# Minibinder mutations at a β-sheet site on eIF5A

An isoleucine on a β-strand lay at the centre of this site on eukaryotic translation initiation factor 5A (eIF5A) from flowering plants (Mesangiospermae). The binder was a helical miniprotein of 74 residues.

Target sequence: MSDSEEHHFESKADAGASKTYPQQAGTIRKNGYIVIKNRPCKVVEVSTSKTGKHGHAKCHFVAIDIFNGKKLEDIVPSSHNCDVPHVNRTEYQLIDISEDGFVSLLTESGNTKDDLRLPTDDSLLGQIKTGFGEGKDLVVTVMSAMGEEQICALKDIGPK

Starting binder: SPEEDYAELSRMLDGTAERYVRKFKGIHNPAQAYLRVKRLFLRVGMQERLAERFPGASEEELKEELERVFRAFQ

In silico complex, binder last:
């Protein structure tokens, strides 16, 4: 019998606990990723400045939260480490859409992933609903970072 | 022929994909989910059958043949 049954599975969860990795601010470029205010963000602008004669270079990041789309900014000394999120993209077959907007996705392991809602972007949402309603074989891309997930892309894999 | 392989696989998968889908919870439209899962299984099975029939074919040639067969059964 496992010791504390929950503690065995803690070890498994701990193995996947690293959500970010350090990277020196001066090396982070436009279209890279950065954590700002505990949010995974995609960098849209980087500028570097040096304040005064004896000042150290600082990086000014303007970035967009990859899930909610809000603009975030940070200023970090160029030599300091920033947290950079591990951003993953996984493709799944879309097999069902519920009336309340949840999707059922077929995983690589043969199970379902059913904890995601349809995306909020109107264009992508419309494409998914229309293609699914027409009976097309659809694959969605799920973006994940820092414990959060969202459908971000769609493709039709059926016969041309 | 590839078409005979498709028809055979389709018959073999009748019921199997439905039983597979039934173990999923929260499915709103099981009939559509079944059809989608069956087509996925067909795609995998046909990829294997075509590779066996045409061992010298390129990946692109196998993909083209796969798509041709699927179009024939639409």
């Amino acid at each position: 019998m496992s010791d504390s049954e929950e503690h065995h599975f803690e070890s498994k969860a701990d193995a996947g606990a690293s959500k970010t990795y350090p990277q020196q601010a001066g090396t982070i470029r436009k279209n890279g990723y950065i954590v700002i205010k505990n949010r995974p963000c995609k960098v849209v602008e980087v500028s570097t400045s040096k304040t005064g004669k004896h000042g150290h270079a600082k990086c000014h990041f303007v970035a967009i939260d990859i899930f909610n789309g809000k603009k975030l900014e940070d200023i970090v000394p160029s030599s300091h480490n920033c947290d950079v999120p591990h951003v993953n993209r996984t493709e799944y077959q879309l097999i069902d859409i519920s009336e309340d907007g949840f999707v059922s996705l077929l995983t690589e392991s043969g199970n379902t992933k059913d904890d995601l809602r349809l995306p909020t972007d109107d264009s992508l949402l419309g494409q998914i609903k229309t293609g699914f309603g027409e009976g097309k074989d659809l694959v969605v891309t799920v973006m994940s970072a820092m414990g959060e997930e969202q459908i971000c892309a769609l493709k039709d894999i059926g016969p041309k | 022929s590839p078409e005979e392989d498709y028809a055979e696989l389709s018959r073999m998968l009748d019921g199997t994909a439905e039983r597979y889908v039934r173990k999923f919870k929260g499915i709103h439209n099981p009939a559509q989910a079944y059809l989608r899962v069956k087509r996925l299984f067909l795609r995998v099975g046909m990829q294997e059958r075509l590779a066996e029939r045409f061992p010298g074919a390129s990946e692109e040639e196998l993909k083209e043949e796969l798509e041709r067969v699927f179009r024939a059964f639409q």

Every structure and every effect on binding described here came from computation, not experiment.

In the starting model, binder Phe24, Arg36 and Val37 gathered around that isoleucine, Ile95, while a binder loop ran past target Asp96. Each mutant was compared with the running best, initially the starting design. Below, residues numbered 93 or higher belong to the target, and the rest to the binder.

## F24T + A33V

With F24T + A33V, predicted affinity fell sharply. The binder's Phe24 had rested against target Ile95, Leu106, Asn111 and Thr112, whereas Ala33 only grazed Ile95. The mutant had no reliable pose. Threonine probably could not cover the same surface as the ring, although the valine may have contributed.

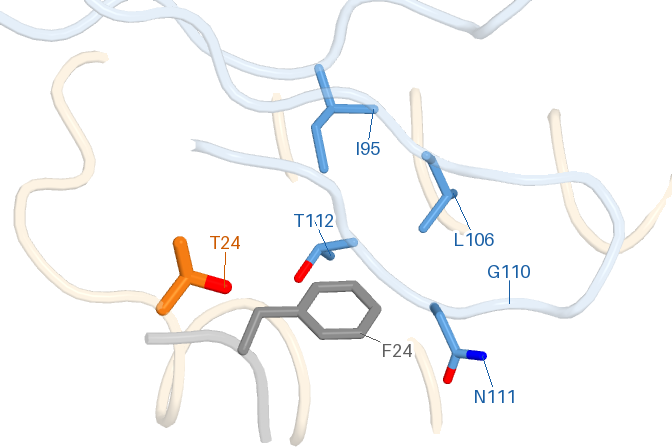
F24T beside target Ile95, Leu106 and Thr112, with the old side chain in gray, the new one in orange and target residues in blue. Throughout, dashed lines are the polar contacts of just the one model drawn; the text goes by what most predictions agree on, which may be fewer bonds.

## F24Y + K25Q

F24Y + K25Q was predicted to weaken binding. Tyrosine kept the ring but added a hydroxyl, and glutamine removed a positive charge that had just reached target Asp114. The complex could not be modelled confidently, so an ill-fitting hydroxyl and the lost charge both remained possible causes.

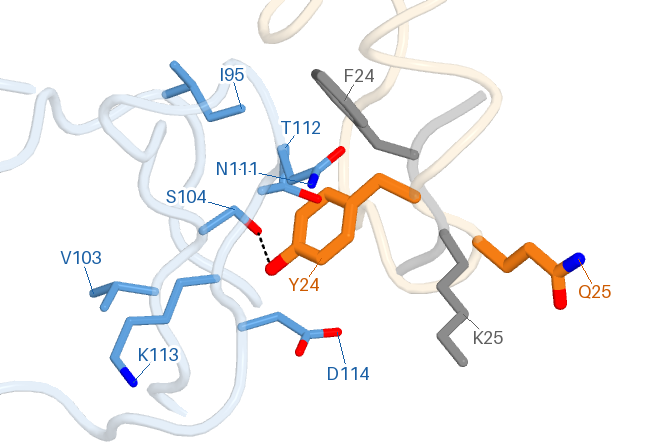
F24Y + K25Q near target Ile95, Thr112 and Asp114.

## Y20G + E67R

If Y20G + E67R were made, binding was expected to be severely compromised. In the binder's first helix, Tyr20 had lain against target Gly110 and hydrogen-bonded to its backbone; Glu67 scarcely met Pro159 and Lys160. No dependable pose emerged. Glycine removed the tyrosine side chain and may also have loosened the helix.

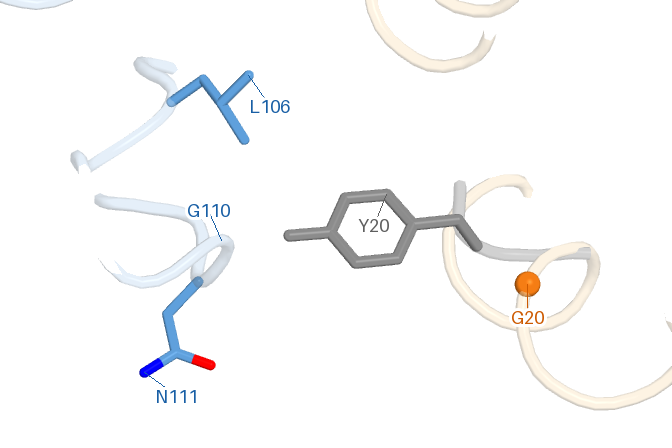
Y20G near target Leu106, Gly110 and Asn111.

## Y20T + E67T

For Y20T + E67T, the computed result was a large loss of binding, again without a trustworthy pose. Threonine offered a hydroxyl, but probably on too short a side chain to reach target Gly110. The missing tyrosine was a plausible cause, though position 67 had changed too.

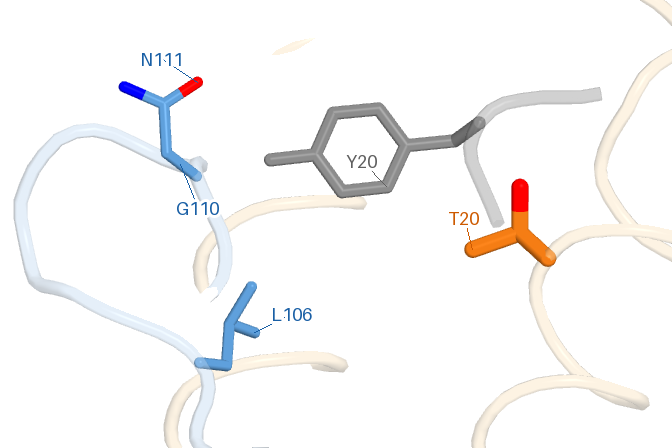
Y20T laid onto the earlier design's pose, beside target Leu106, Gly110 and Asn111.

## I27E + R36K

With I27E + R36K, modelled affinity dropped steeply. Binder Arg36 had contacted target Ile95, Phe132 and Gly135 while hydrogen-bonding to the backbones of Phe132 and Lys136. Lysine preserved the charge but not the branched group of hydrogen-bond donors. Glutamate at 27 may also have repelled target Asp96, but the pose was too uncertain to tell.

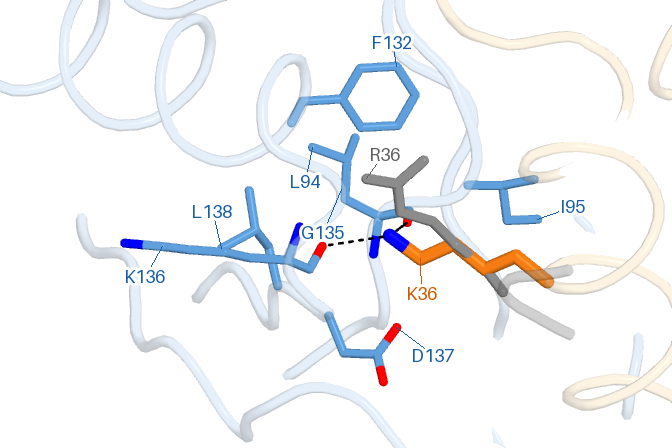
R36K among target Ile95, Phe132, Gly135 and Lys136.

## R36I + R39F

R36I + R39F was predicted to impair binding badly. Binder Arg39 had formed a salt bridge with target Asp137 and a hydrogen bond to the Gly135 backbone. Neither hydrophobic replacement could supply an arginine's polar bonds, which may explain why no convincing complex appeared.

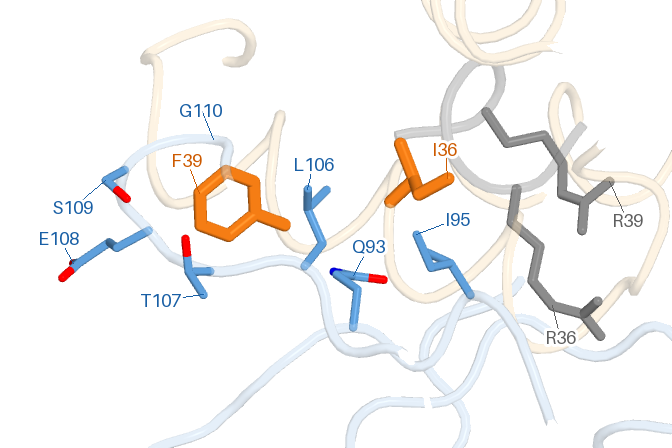
R36I + R39F laid onto the earlier design's pose, with target Gln93, Ile95 and Leu106.

## I27G + N29Y

Were the binder to take on I27G + N29Y, a large loss of binding was predicted. Ile27 had leaned on target Asp96, and Asn29 had made a backbone hydrogen bond to it. The mutant could not be placed reliably. A flexible glycine and a bulky tyrosine might each have disturbed the loop.

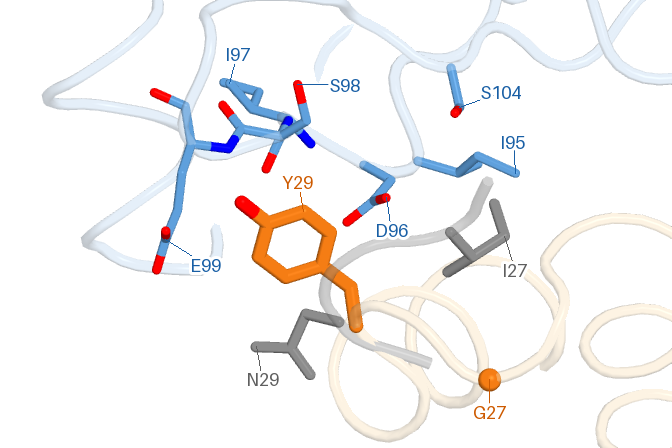
I27G + N29Y laid onto the earlier design's pose, along target Asp96, Ile97 and Ser98.

## G26K + R36V

With G26K + R36V, computed affinity fell a long way, and the pose was unresolved. Valine lacked the reach and the donors that Arg36 had used on the target backbone. Binder Gly26 had only brushed Asp96 and Ser104, but replacing it may have restricted the loop's shape.

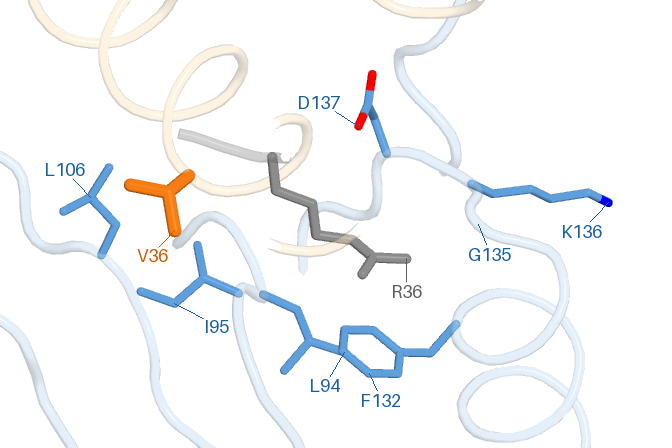
R36V laid onto the earlier design's pose, facing target Ile95, Phe132 and Lys136.

## I27S + E67N

I27S + E67N was predicted to improve binding greatly, and became the running best. Ser27 hydrogen-bonded to target Asp96, where isoleucine had offered only a nonpolar surface. Asn67 settled against Pro159, which glutamate had hardly reached.

Elsewhere, binder Tyr20 gained contact with Thr112, and Phe24 exchanged Asn111 for Ser104 and Leu105. The hydrogen bonds from Asn29 to Asp96 and from Arg43 to Ile157 were lost. A polar neighbour plausibly suited the target's aspartate better, but neither mutation was tested alone. Both were carried forward.

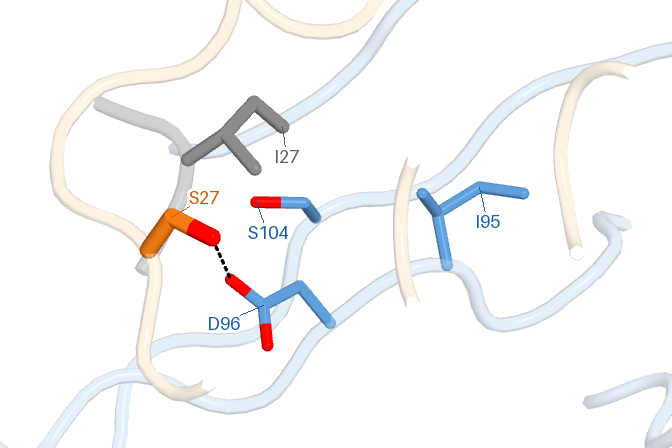
I27S beside target Ile95, Asp96 and Ser104.

## R36V + L40T

Adding R36V + L40T gave a large predicted loss of binding and no credible pose. In the running best, Leu40 lay across target Gln93, Leu106, Thr107 and Glu108, while Arg36 retained its bonds to the target backbone. Shortening both probably stripped much of the contact surface from the binder's second helix.

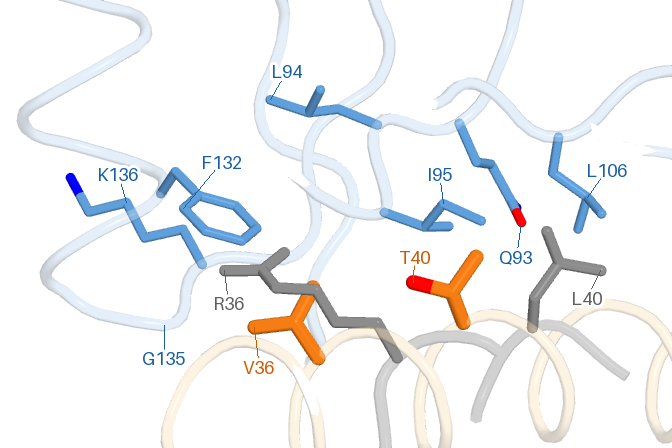
R36V + L40T opposite target Gln93, Ile95, Leu106 and Phe132.

## H28N + R36W

With H28N + R36W, expected affinity fell heavily, and the binder's placement was uncertain. His28 had bonded to target Asp96 through the backbone, which asparagine could in principle also do. Tryptophan was therefore the likelier cause, offering bulk without arginine's charge or hydrogen-bonding pattern.

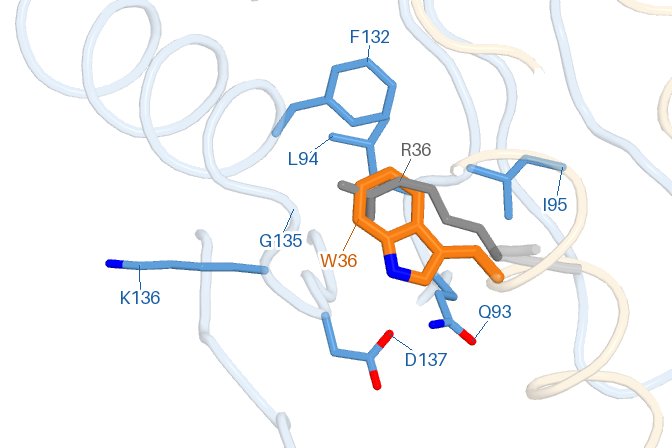
R36W near target Ile95, Phe132 and Lys136.

## F24V + Q32V

If F24V + Q32V were made, binding was predicted to suffer greatly. The Phe24 ring had spanned target Ile95, Ser104, Leu105, Thr112 and Asp114; Gln32 only skimmed Phe132 and Gly135. No firm pose resulted, suggesting that hydrophobicity at 24 was insufficient without the ring's size and shape.

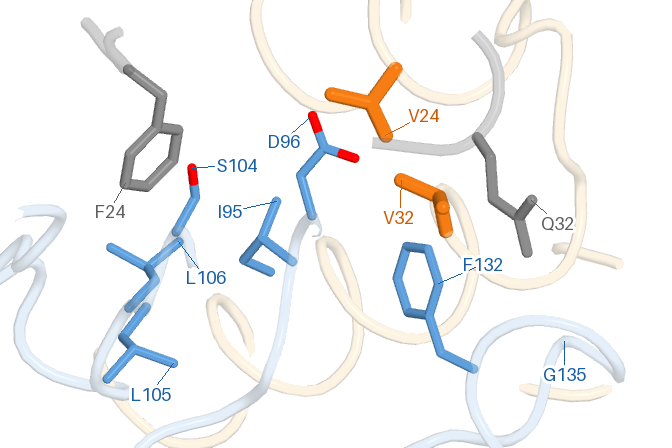
F24V + Q32V laid onto the earlier design's pose, with target Ile95, Ser104, Leu105 and Phe132.

## F24S + F41Y

The modelled result of F24S + F41Y was a major loss of binding, with no dependable complex. Serine removed the ring at 24, while tyrosine added a hydroxyl to binder Phe41, which had touched target Leu106. Either could have weakened the nonpolar packing.

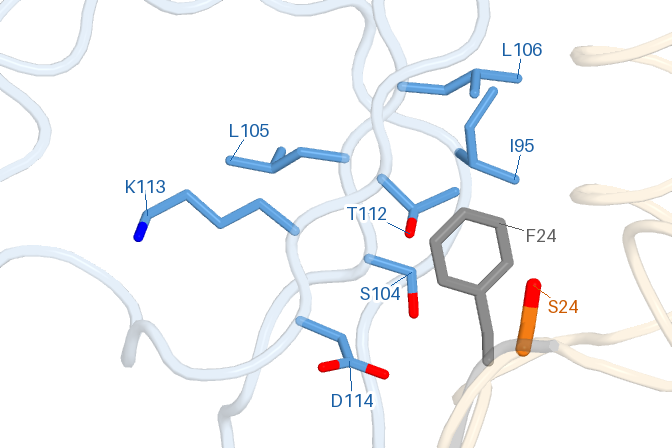
F24S laid onto the earlier design's pose, near target Ile95, Leu105 and Thr112.

## S27N + R43L

With S27N + R43L, predicted affinity dropped sharply. Asn27 made no steady contact in place of serine's hydrogen bond to target Asp96. Leu43 lay against Asp137 and Pro159 but could not keep arginine's salt bridge to Asp137. Binder Leu40 also lost Thr107 and Glu108, although His28 and Asn29 gained contacts with Asp96. The broken salt bridge was a plausible cause, but was not isolated.

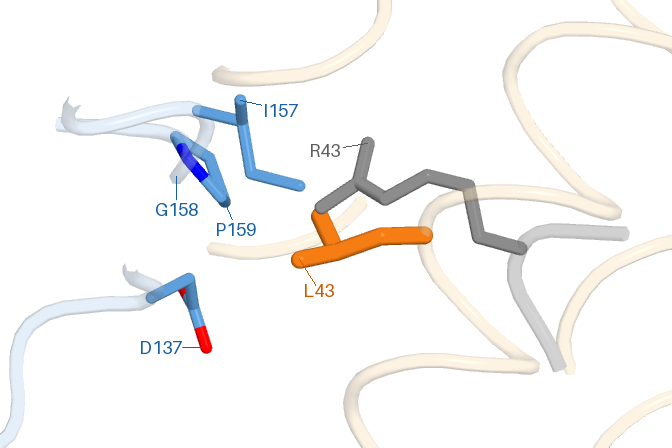
R43L beside target Asp137, Ile157 and Pro159.

## Y20N + R36Y

Y20N + R36Y was expected to compromise binding severely. Asparagine was probably too small to replace Tyr20 against target Leu106, Gly110 and Thr112, and tyrosine seemed a poor match for the backbone carbonyls that Arg36 had engaged. No reliable pose was available to check either idea.

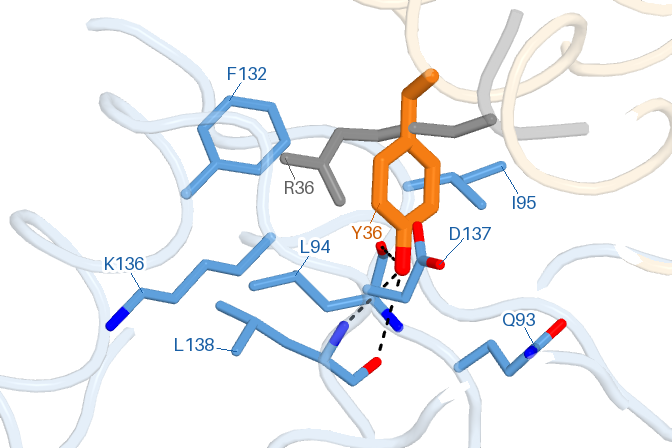
R36Y among target Ile95, Phe132, Lys136 and Asp137.

## F41I + N67M

Were the binder to take on F41I + N67M, the prediction was a large loss of binding. Phe41 had contacted target Leu106, and Asn67 had contacted Pro159. Both replacements could in principle pack on such nonpolar partners, yet no confident complex formed. The contacts did not explain this result.

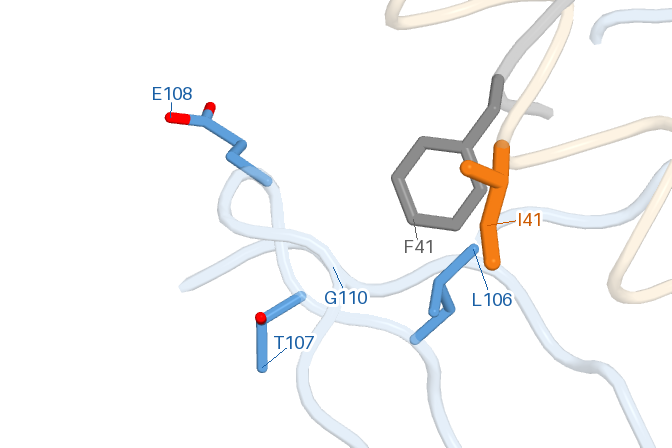
F41I near target Leu106, Thr107 and Glu108.

## A33L + F70W

With A33L + F70W, computed affinity stayed about where it was. The larger side chains closed small gaps, Leu33 against target Ile95 and Trp70 against Pro159, and binder Lys23 reached Thr112. However, Tyr20 lost Gly110, Phe24 lost Leu105, and Lys25 lost its backbone hydrogen bond to Asp114. Gains and losses may have cancelled, and the mutations were not kept.

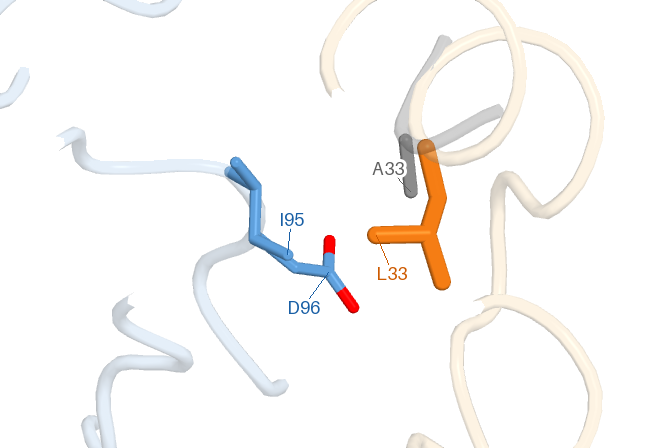
A33L beside target Ile95 and Asp96.

## S27N + N29D

S27N + N29D was predicted to improve binding, and became the running best. Serine's hydrogen bond to target Asp96 disappeared, and both new residues only grazed that aspartate. Binder Lys23 gained contact with Thr112, while Arg39 lost its packing against Asp137.

These contacts did not account for the gain; an effect on loop shape was one possibility. Since Asn27 was tolerated here, R43L looked the likelier cause of the loss with S27N + R43L.

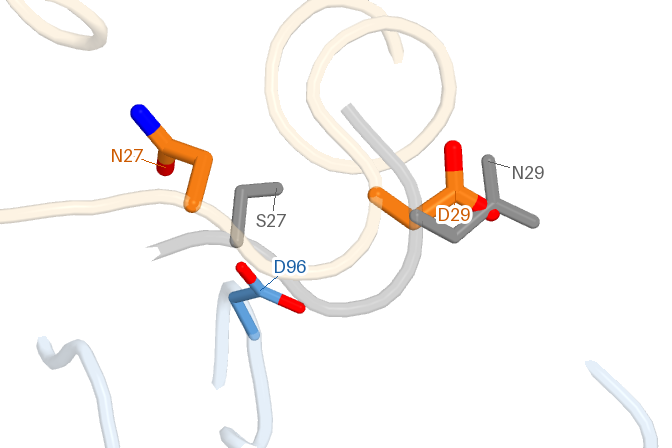
S27N + N29D beside target Asp96.

## H28R + L40V

H28R + L40V gave essentially no change in predicted binding. Arg28 preserved histidine's backbone hydrogen bond to target Asp96 and its contact with Glu99. Val40 held Gln93 and Leu106 but no longer reached Thr107 or Glu108, and Lys23 lost Thr112. New contacts from Asp29 to Asp96, Arg39 to Asp137 and Phe41 to Gly110 may have compensated. The running best was unchanged.

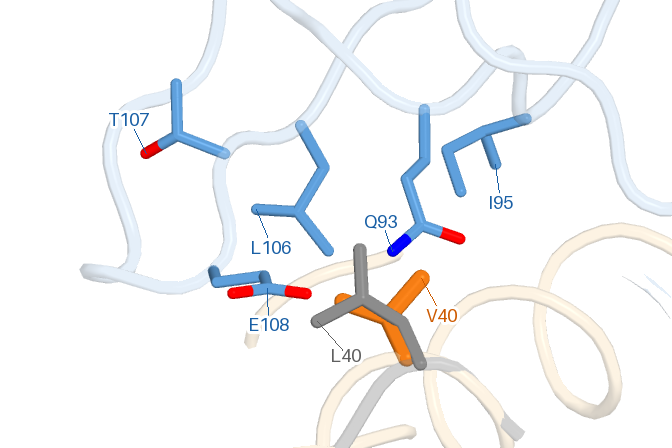
L40V near target Gln93, Leu106, Thr107 and Glu108.

## The final design and what the predictions favored

The best design overall came from S27N + N29D. It differed from the start by I27N + N29D + E67N, with far better predicted binding and a confidently modelled interface.

Final binder: SPEEDYAELSRMLDGTAERYVRKFKGNHDPAQAYLRVKRLFLRVGMQERLAERFPGASEEELKEELNRVFRAFQ

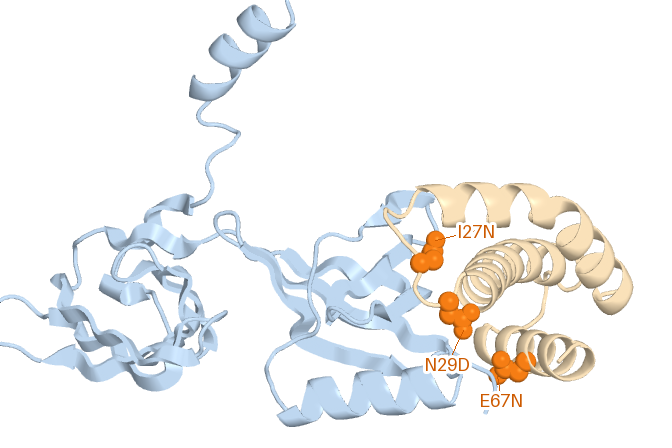
The final complex, with the target in pale blue, the binder in pale orange and side chains that differ from the start as orange spheres.

The predictions favored aromatic binder residues over the target surface around Ile95, Leu106 and Thr112: Tyr20, Phe24 and Phe41, supported by Val37 and an aliphatic residue at 40. Beside that patch they favored arginines, with Arg36 bonding to the backbones of target Phe132 and Lys136, and Arg39 and Arg43 pairing with Asp137.

Near target Asp96, the better designs had a small, neutral polar residue at 27, and the best paired Asn27 with Asp29. Position 28, which bonded through the backbone, accepted histidine or arginine. Asn67 suited target Pro159, while extra bulk at 33 and 70 brought no net gain.

Because mutations always came in pairs, these preferences for single positions remained inferences. The predictions argued against replacing the aromatics at 20, 24 and 41, even with similar residues, and against giving up the arginines at 36, 39 and 43. At 36, every mutant fared far worse, including the one that kept the positive charge.